# Reading the interface of a minibinder with ribosomal RNA large subunit methyltransferase H

The surface this binder covers is made of helices and a neighbouring loop, where methionines and aromatic rings lie among charged side chains. It belongs to the target, ribosomal RNA large subunit methyltransferase H from the Terrabacteria group.

Target sequence: MMNINIIAVGKLKEKYLSDACAEYSKRLKAFCNLKIYEVNECRLPENPSEKDIIKCLEHEAADIMKLCKGYLISMCIEGRQLSSVKFSEKIENAGVSGTSTVSIVIGSSHGIADSVKQMSDFKLSMSEMTFPHQLARVMLLEQLYRAFQISHGGKYHK

Starting minibinder, 63 residues: ESPSEAFMRYMEKNPGFNIPVLDALIRILLTRPKLIKEAVKKLDKAKTEEEKMKILEELEKRQ

Here is the predicted structure of the unmutated complex.
Amino acid sequence: MMNINIIAVGKLKEKYLSDACAEYSKRLKAFCNLKIYEVNECRLPENPSEKDIIKCLEHEAADIMKLCKGYLISMCIEGRQLSSVKFSEKIENAGVSGTSTVSIVIGSSHGIADSVKQMSDFKLSMSEMTFPHQLARVMLLEQLYRAFQISHGGKYHK
Amino acid sequence: ESPSEAFMRYMEKNPGFNIPVLDALIRILLTRPKLIKEAVKKLDKAKTEEEKMKILEELEKRQ
């Protein structure tokens, strides 16, 4: 059974988001060993400079990198978009290549440090549109469930 | 207002949301985001879960 590590910067601030994540996480337990790690979001001053943001992102990167194992995917807007079928293939291929672990990183509203992106085996974008980072977690979990349904012949993907 | 903002506003306003409705809204947001504002507007007027699912099924069937 594959190990899926989701490393997310920050906490979900709304009950409806945490409930949605809990539902998809429950469904995913049939297919993988899922772990969700929340990394503390670095605090920024009011009206932060680009330098302030970069420094904060690198602090978060240190905590993120401690948790990354196996095949590393970073979620970023400049990443490559995949169909649900292609995403399913990518997850499945990571398992076949001898790694049993996929780590997926979701940054804060300011993104992910360049150092983490450069170490990633794949950069994934969910859409040309930017999603709030907390909603991105819900959407990633749903897409993972869909990917496992596809590879296991489920009816969910339609 | 963006499609994701409309989605989040609807979910916040409707605590205790129905899981099949969540599944459908996520699908729409990922595949046809321009339909989210119409979806939310119609869902706000629906009185039953059956009505909500019919609305979402119709929207997902569009080209």

All structures and binding effects here are computed, and only experiments could confirm them. Each variant applies swaps to the baseline, the best design so far. Swaps always name binder residues, and target residues are identified as such.

## S4→E / L29→K

Q: The starting design has no reliable placement on the target, so contacts for S4 (helix 1) and L29 (helix 2) are unknown. Does S4→E / L29→K raise, lower or preserve predicted binding?

A: It lowers it. The variant cannot be placed either, so contacts offer no explanation.

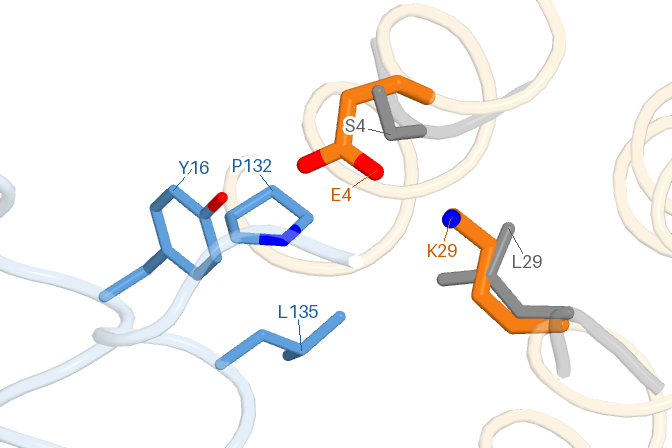
S4→E / L29→K near target Y16, P132 and L135, with the old binder overlaid on the new pose (old side chains gray, new orange, target residues blue). These views use one predicted model apiece and draw its polar contacts as dashes; only those that persist from model to model count as bonds in the text.

## F17→Y / L29→K

Q: F17 lies in the loop after helix 1. Is F17→Y / L29→K predicted to be a poorer binder than the baseline?

A: Yes, a poorer one. Its position stays uncertain, and the added hydroxyl cannot be judged apart from the added charge.

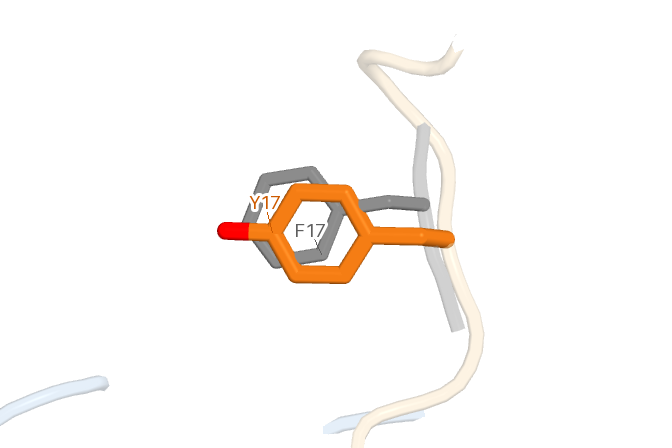
F17→Y, with the old binder overlaid on the new pose and no target residue close enough to draw.

## F17→L / I26→N

Q: F17→L / I26→N removes a ring from the loop and makes a helix 2 position polar. Would this be a stronger or weaker candidate?

A: Weaker, the prediction suggests, with no dependable interface to show why.

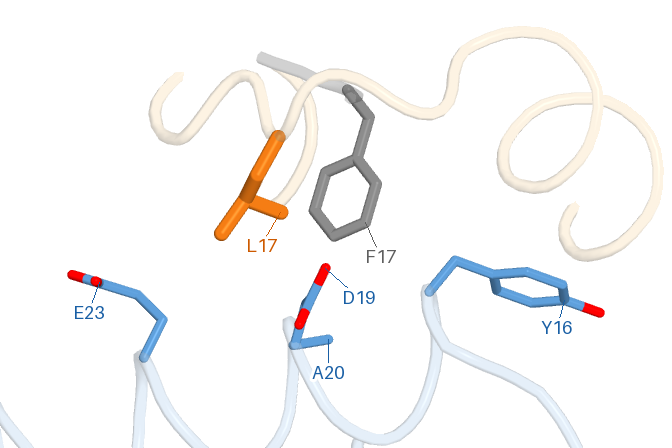
F17→L near target Y16, D19, A20 and E23.

## E12→G / L29→K

Q: E12 is an acidic residue in helix 1. What does E12→G / L29→K do to binding?

A: It weakens predicted binding, and docking remains unresolved. Every variant with L29→K has lost ground, which casts suspicion on the lysine without isolating it.

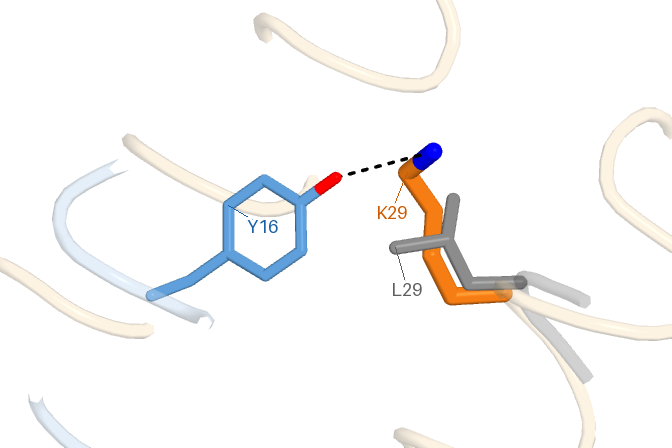
L29→K with target Y16, the old binder overlaid on the new pose.

## F7→Y / D23→W

Q: F7 sits in helix 1 and D23 in helix 2. Would F7→Y / D23→W be expected to raise or lower binding?

A: Lower it, most likely. Without a settled pose, the cause is unclear.

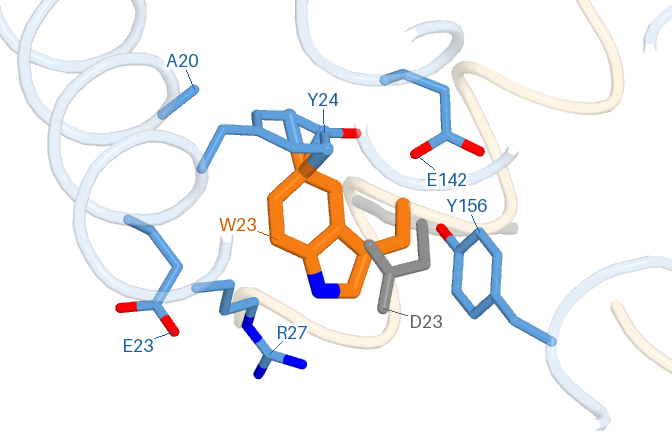
D23→W near target A20, E23, Y24, R27, E142 and Y156.

## S4→Q / I26→M

Q: S4→Q / I26→M lengthens side chains in helices 1 and 2. What does it do to the interaction?

A: Nothing notable; the modelled interaction holds, still with no clear placement. The starting design remains the baseline.

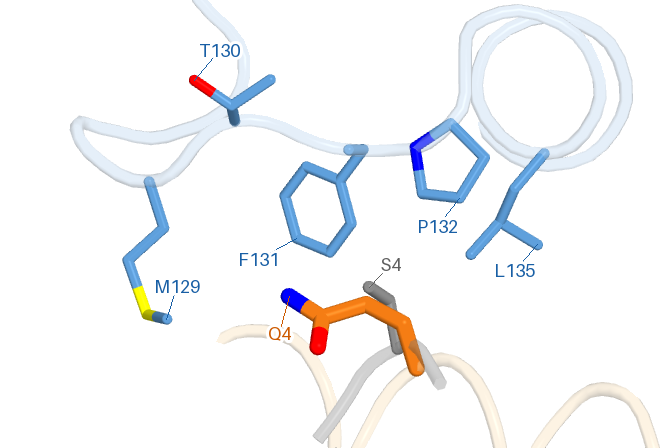
S4→Q near target M129, T130, F131, P132 and L135.

## E12→K / D23→S

Q: E12→K / D23→S replaces acidic residues in helices 1 and 2 whose contacts are unknown. Does it raise, lower or preserve predicted binding?

A: It raises it greatly, and this becomes the baseline. A defined pose appears: binder K12 rests against target Y16, while binder S23 hydrogen-bonds to target E142, R146 and Y156. Serine plausibly fits where aspartate would be repelled by target E142, though either swap could contribute.

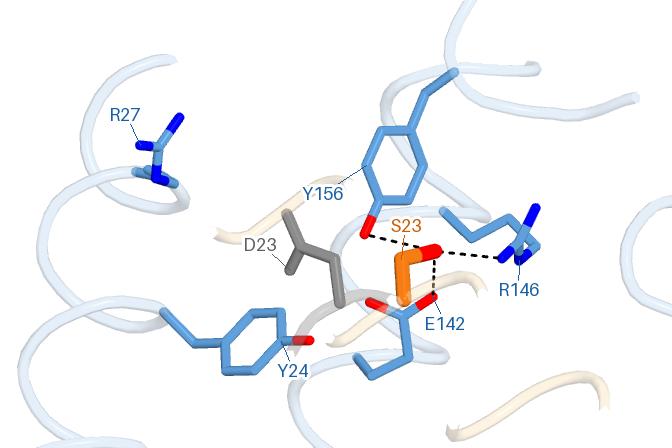
D23→S near target Y24, R27, E142, R146 and Y156.

## L22→N / S23→Q

Q: In helix 2, L22 touches target Y24 and S23 makes those hydrogen bonds. Is L22→N / S23→Q a poorer binder than the baseline?

A: Yes, far poorer in the prediction. Binder N22 has no lasting contact, and Q23 only grazes target R27. Helix 1 gains target M129 but loses contacts with P132 and V138. Removing both a hydrophobic contact and the hydrogen bonds probably unseats the binder.

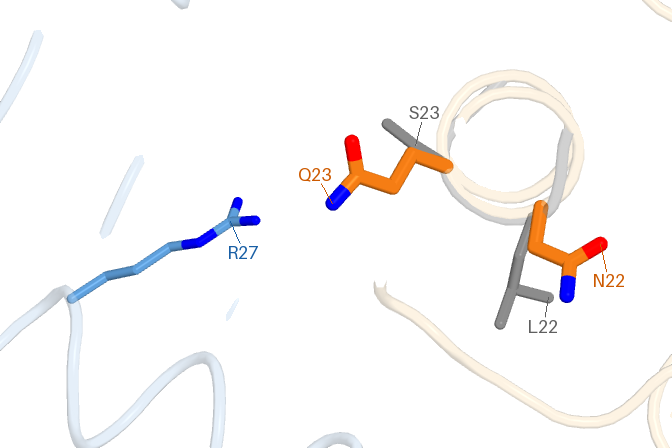
L22→N / S23→Q with target R27, the old binder overlaid on the new pose.

## F17→I / L30→M

Q: Loop residue F17 touches target Y16, D19 and A20; binder L30 (helix 2) touches target M126, F131 and M139. Would F17→I / L30→M be a stronger or weaker candidate?

A: Stronger, by the computation, and both swaps are kept. Binder I17 meets target D19, A20 and E23, and binder M30 meets target M126, M139 and Q143, although binder M11 leaves target V138. Flexible methionine may suit this methionine-rich patch, but its effect is not isolated.

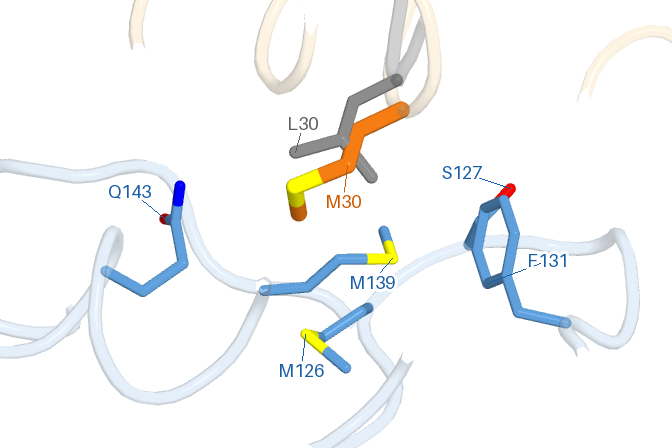
L30→M near target M126, S127, F131, M139 and Q143.

## S4→N / S23→E

Q: S4 lies against target P132, and binder S23 bonds to target E142, R146 and Y156. What does S4→N / S23→E do to binding?

A: It sharply weakens predicted binding, and the pose becomes unreliable. A longer, acidic side chain beside target E142 is a likely cause.

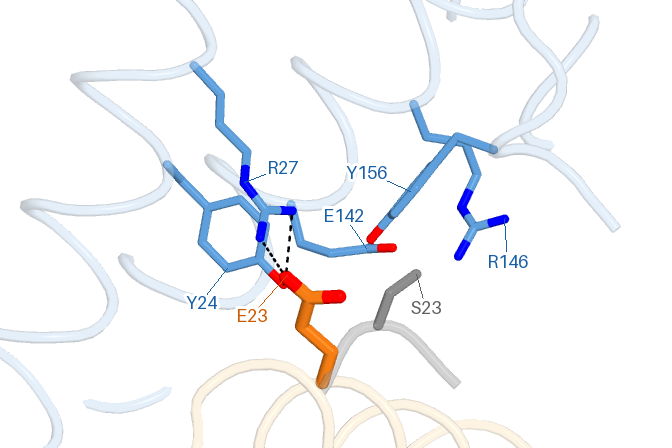
S23→E near target Y24, R27, E142, R146 and Y156.

## K12→E / M30→V

Q: K12 touches target Y16, and binder M30 reaches target M126, M139 and Q143. Would K12→E / M30→V be expected to raise or lower binding?

A: Lower it, most likely by a lot. Binder E12 still touches target Y16, but binder V30 keeps only target M139, and binder M8 loses target P132 and L135. Valine may be too short, and the charge reversal may also matter.

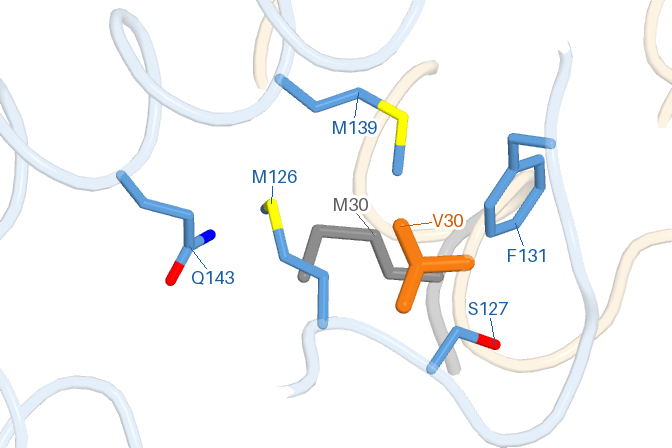
M30→V near target M126, S127, F131, M139 and Q143.

## M11→Y / I19→Y

Q: M11 (helix 1) touches target Y16; binder I19 (helix 2) touches target E23, Y24, R27 and Y156. What does M11→Y / I19→Y do to the interaction?

A: It greatly loosens the modelled interaction. Yet binder Y11 adds target A20, and binder Y19 adds target Y145 and a hydrogen bond to Y156. Binder M8 and I17 lose contacts, so the rings may displace their neighbours, but the contacts do not clearly explain so large a drop.

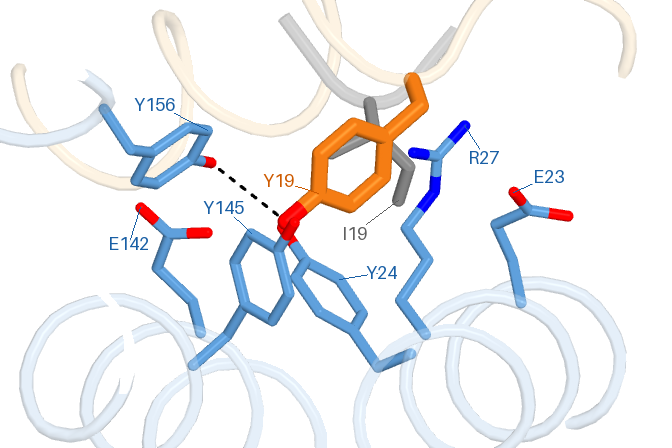
I19→Y near target E23, Y24, R27, E142, Y145 and Y156.

## L22→H / P33→A

Q: L22 leans on target Y24, and binder P33 (helix 3) on target M129. Is L22→H / P33→A predicted to be a poorer binder than the baseline?

A: Yes, much poorer. Binder A33 keeps its partner, but H22 hardly reaches target Y24. The more polar histidine probably replaces leucine's packing badly, though losing proline could also alter the backbone.

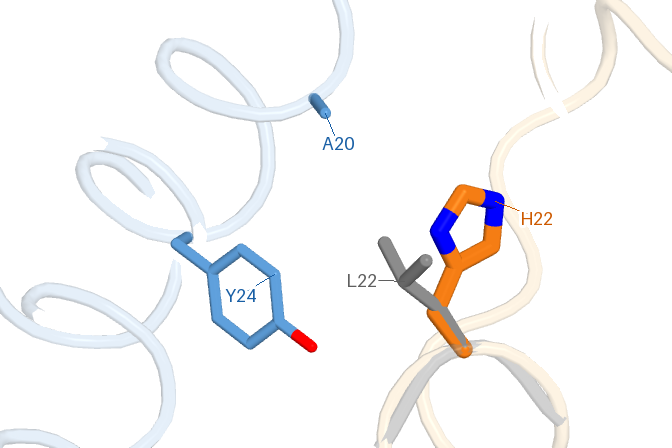
L22→H near target A20 and Y24.

## I17→F / S23→E

Q: I17 touches target D19, A20 and E23, and binder S23 holds its hydrogen bonds. Would I17→F / S23→E be a stronger or weaker candidate?

A: Far weaker, the prediction suggests, with no trustworthy pose. An earlier baseline docks with F17, so the glutamate is the likelier culprit.

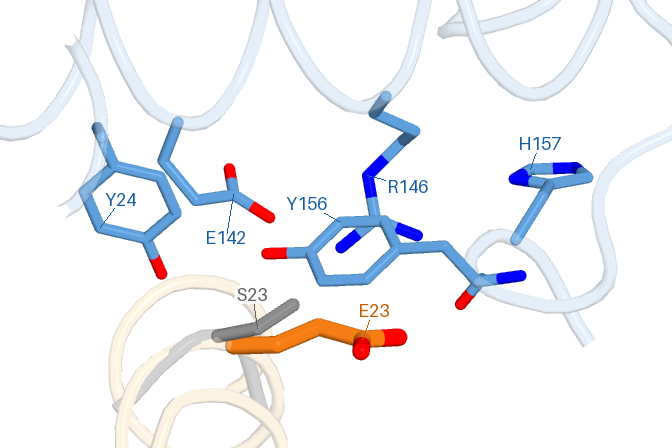
S23→E near target Y24, E142, R146, Y156 and H157.

## K12→Q / I26→A

Q: K12 touches target Y16, and binder I26 lies against target M139 and E142. What does K12→Q / I26→A do to binding?

A: It weakens predicted binding. Binder Q12 retains target Y16, while binder A26 keeps target M139 but loses E142, and contacts shift along helix 1. Alanine may leave a gap, though the lost lysine could contribute.

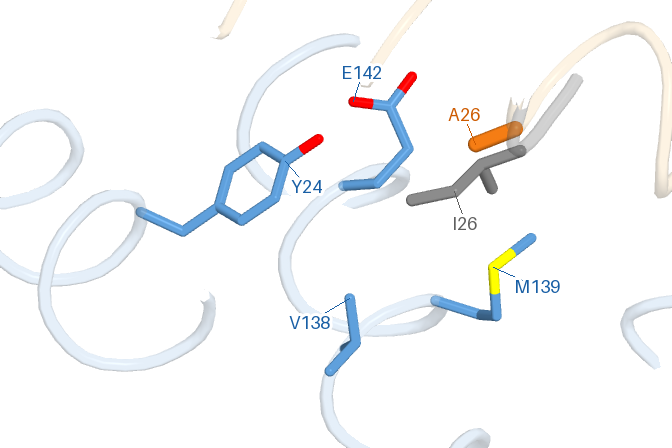
I26→A near target Y24, V138, M139 and E142.

## I19→F / I26→T

Q: I19 touches target E23, Y24, R27 and Y156; binder I26 touches target M139 and E142. Would I19→F / I26→T be expected to raise or lower binding?

A: Raise it, most likely, making this the baseline. Binder F19 trades target Y156 for Y145, binder T26 touches target E142, and binder R27 gains a salt bridge to that glutamate. Binder L22 adds target A20, while binder I17 loses its contacts. The ring may suit the nearby tyrosines, and threonine the charged surroundings; neither earns sole credit.

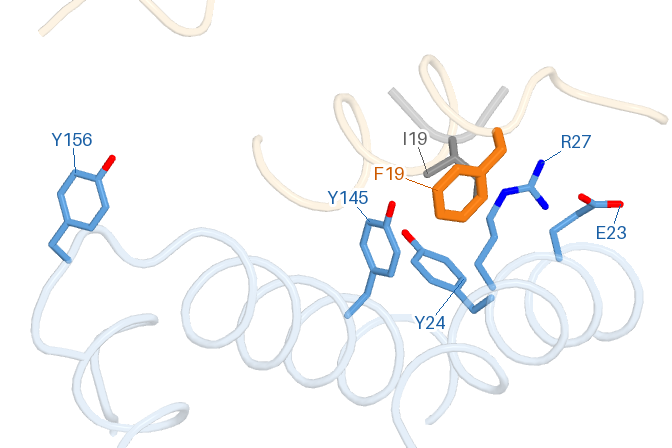
I19→F near target E23, Y24, R27, Y145 and Y156.

## I17→L / I28→L

Q: Neither I17 (loop) nor I28 (helix 2) now touches the target consistently. Does I17→L / I28→L raise, lower or preserve predicted binding?

A: It preserves it, and the baseline stays. The leucines also lack regular contacts, which probably explains the tie.

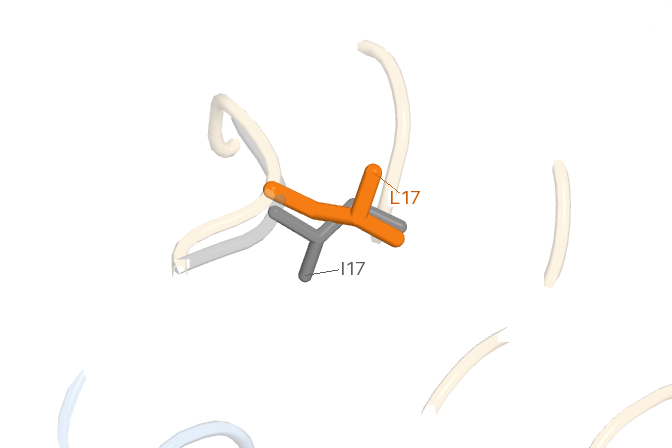
I17→L, with no target residue close enough to draw.

## F19→L / S23→N

Q: F19 sits among target E23, Y24, R27 and Y145; binder S23 now hydrogen-bonds to target E142. Is F19→L / S23→N a poorer binder than the baseline?

A: Yes, it is predicted to be far poorer and can no longer be placed reliably. Losing the ring, crowding the serine's site, or both may be responsible.

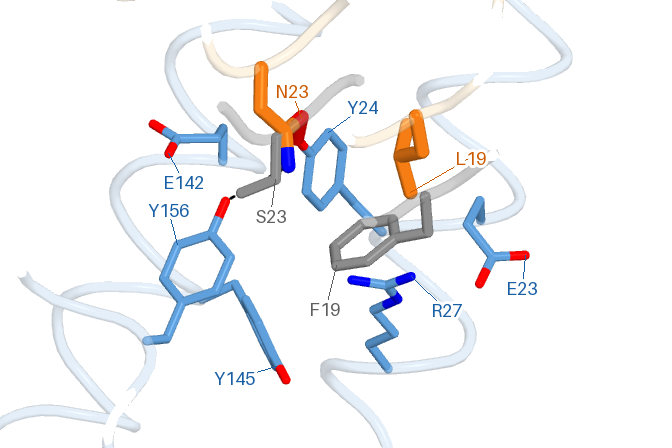
F19→L / S23→N near target E23, Y24, R27, E142, Y145 and Y156.

## T26→I / R27→K

Q: In helix 2, T26 touches target E142, and binder R27 forms a salt bridge with it, close to the like-charged target R146. Would T26→I / R27→K be a stronger or weaker candidate?

A: Weaker, the computation suggests. Binder I26 touches target V138, M139 and E142, and binder I17 regains its contacts. However, binder K27 lacks the salt bridge and stays near target R146, so unbalanced repulsion may outweigh the added packing.

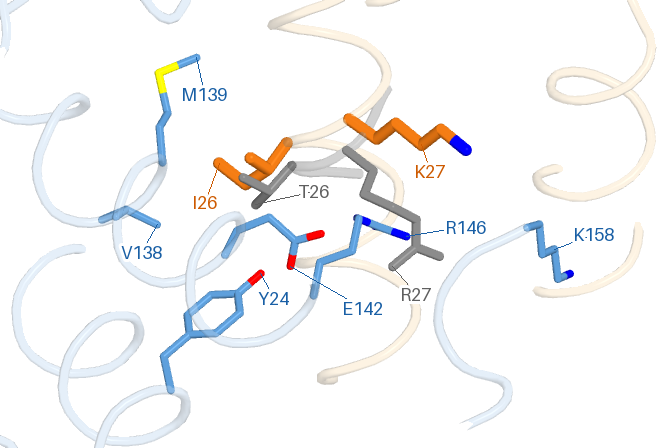
T26→I / R27→K near target Y24, V138, M139, E142, R146 and K158.

## E12→K / F17→I / I19→F / D23→S / I26→T / L30→M

The best design overall carries these swaps. It has a confidently modelled interface and is predicted to bind far better than the start.

Final sequence: ESPSEAFMRYMKKNPGINFPVLSALTRILMTRPKLIKEAVKKLDKAKTEEEKMKILEELEKRQ

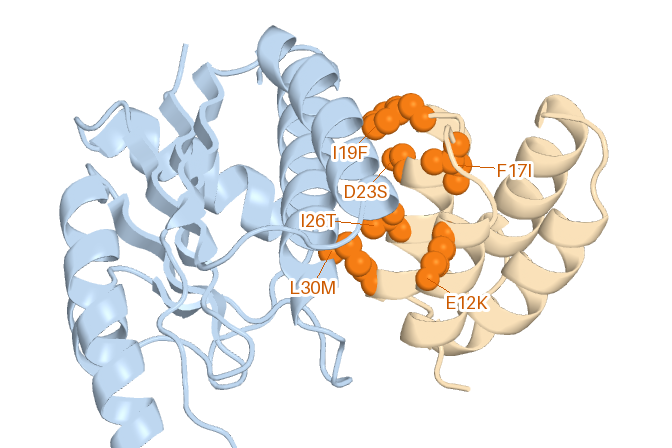
The whole final complex, with the target pale blue, the binder pale orange and side chains that differ from the start as orange spheres.

## What this target wants from a binder

The predictions favor an interface carried by binder helix 2, with a small hydrogen-bonding serine at position 23 facing target E142. Binder T26 and the salt bridge from binder R27 engage the same glutamate.

On either side they favor hydrophobic packing: phenylalanine at binder position 19 against target Y24 and Y145, leucine at 22 against target A20 and Y24, and methionine at 30 reaching target M139 and Q143. Binder L29 and P33 cover target M129. In helix 1, binder S4, F7 and M8 cover the patch formed by target P132 and L135, while binder M11 and K12 meet target Y16.

The predictions argue against acidic or larger residues at binder position 23, polar residues at 22, lysine at 29, alanine at 26, valine at 30, lysine at 27, and paired tyrosines at 11 and 19. Every swap comes with a partner, so each preference is an inference, and added contacts alone do not guarantee better predicted binding.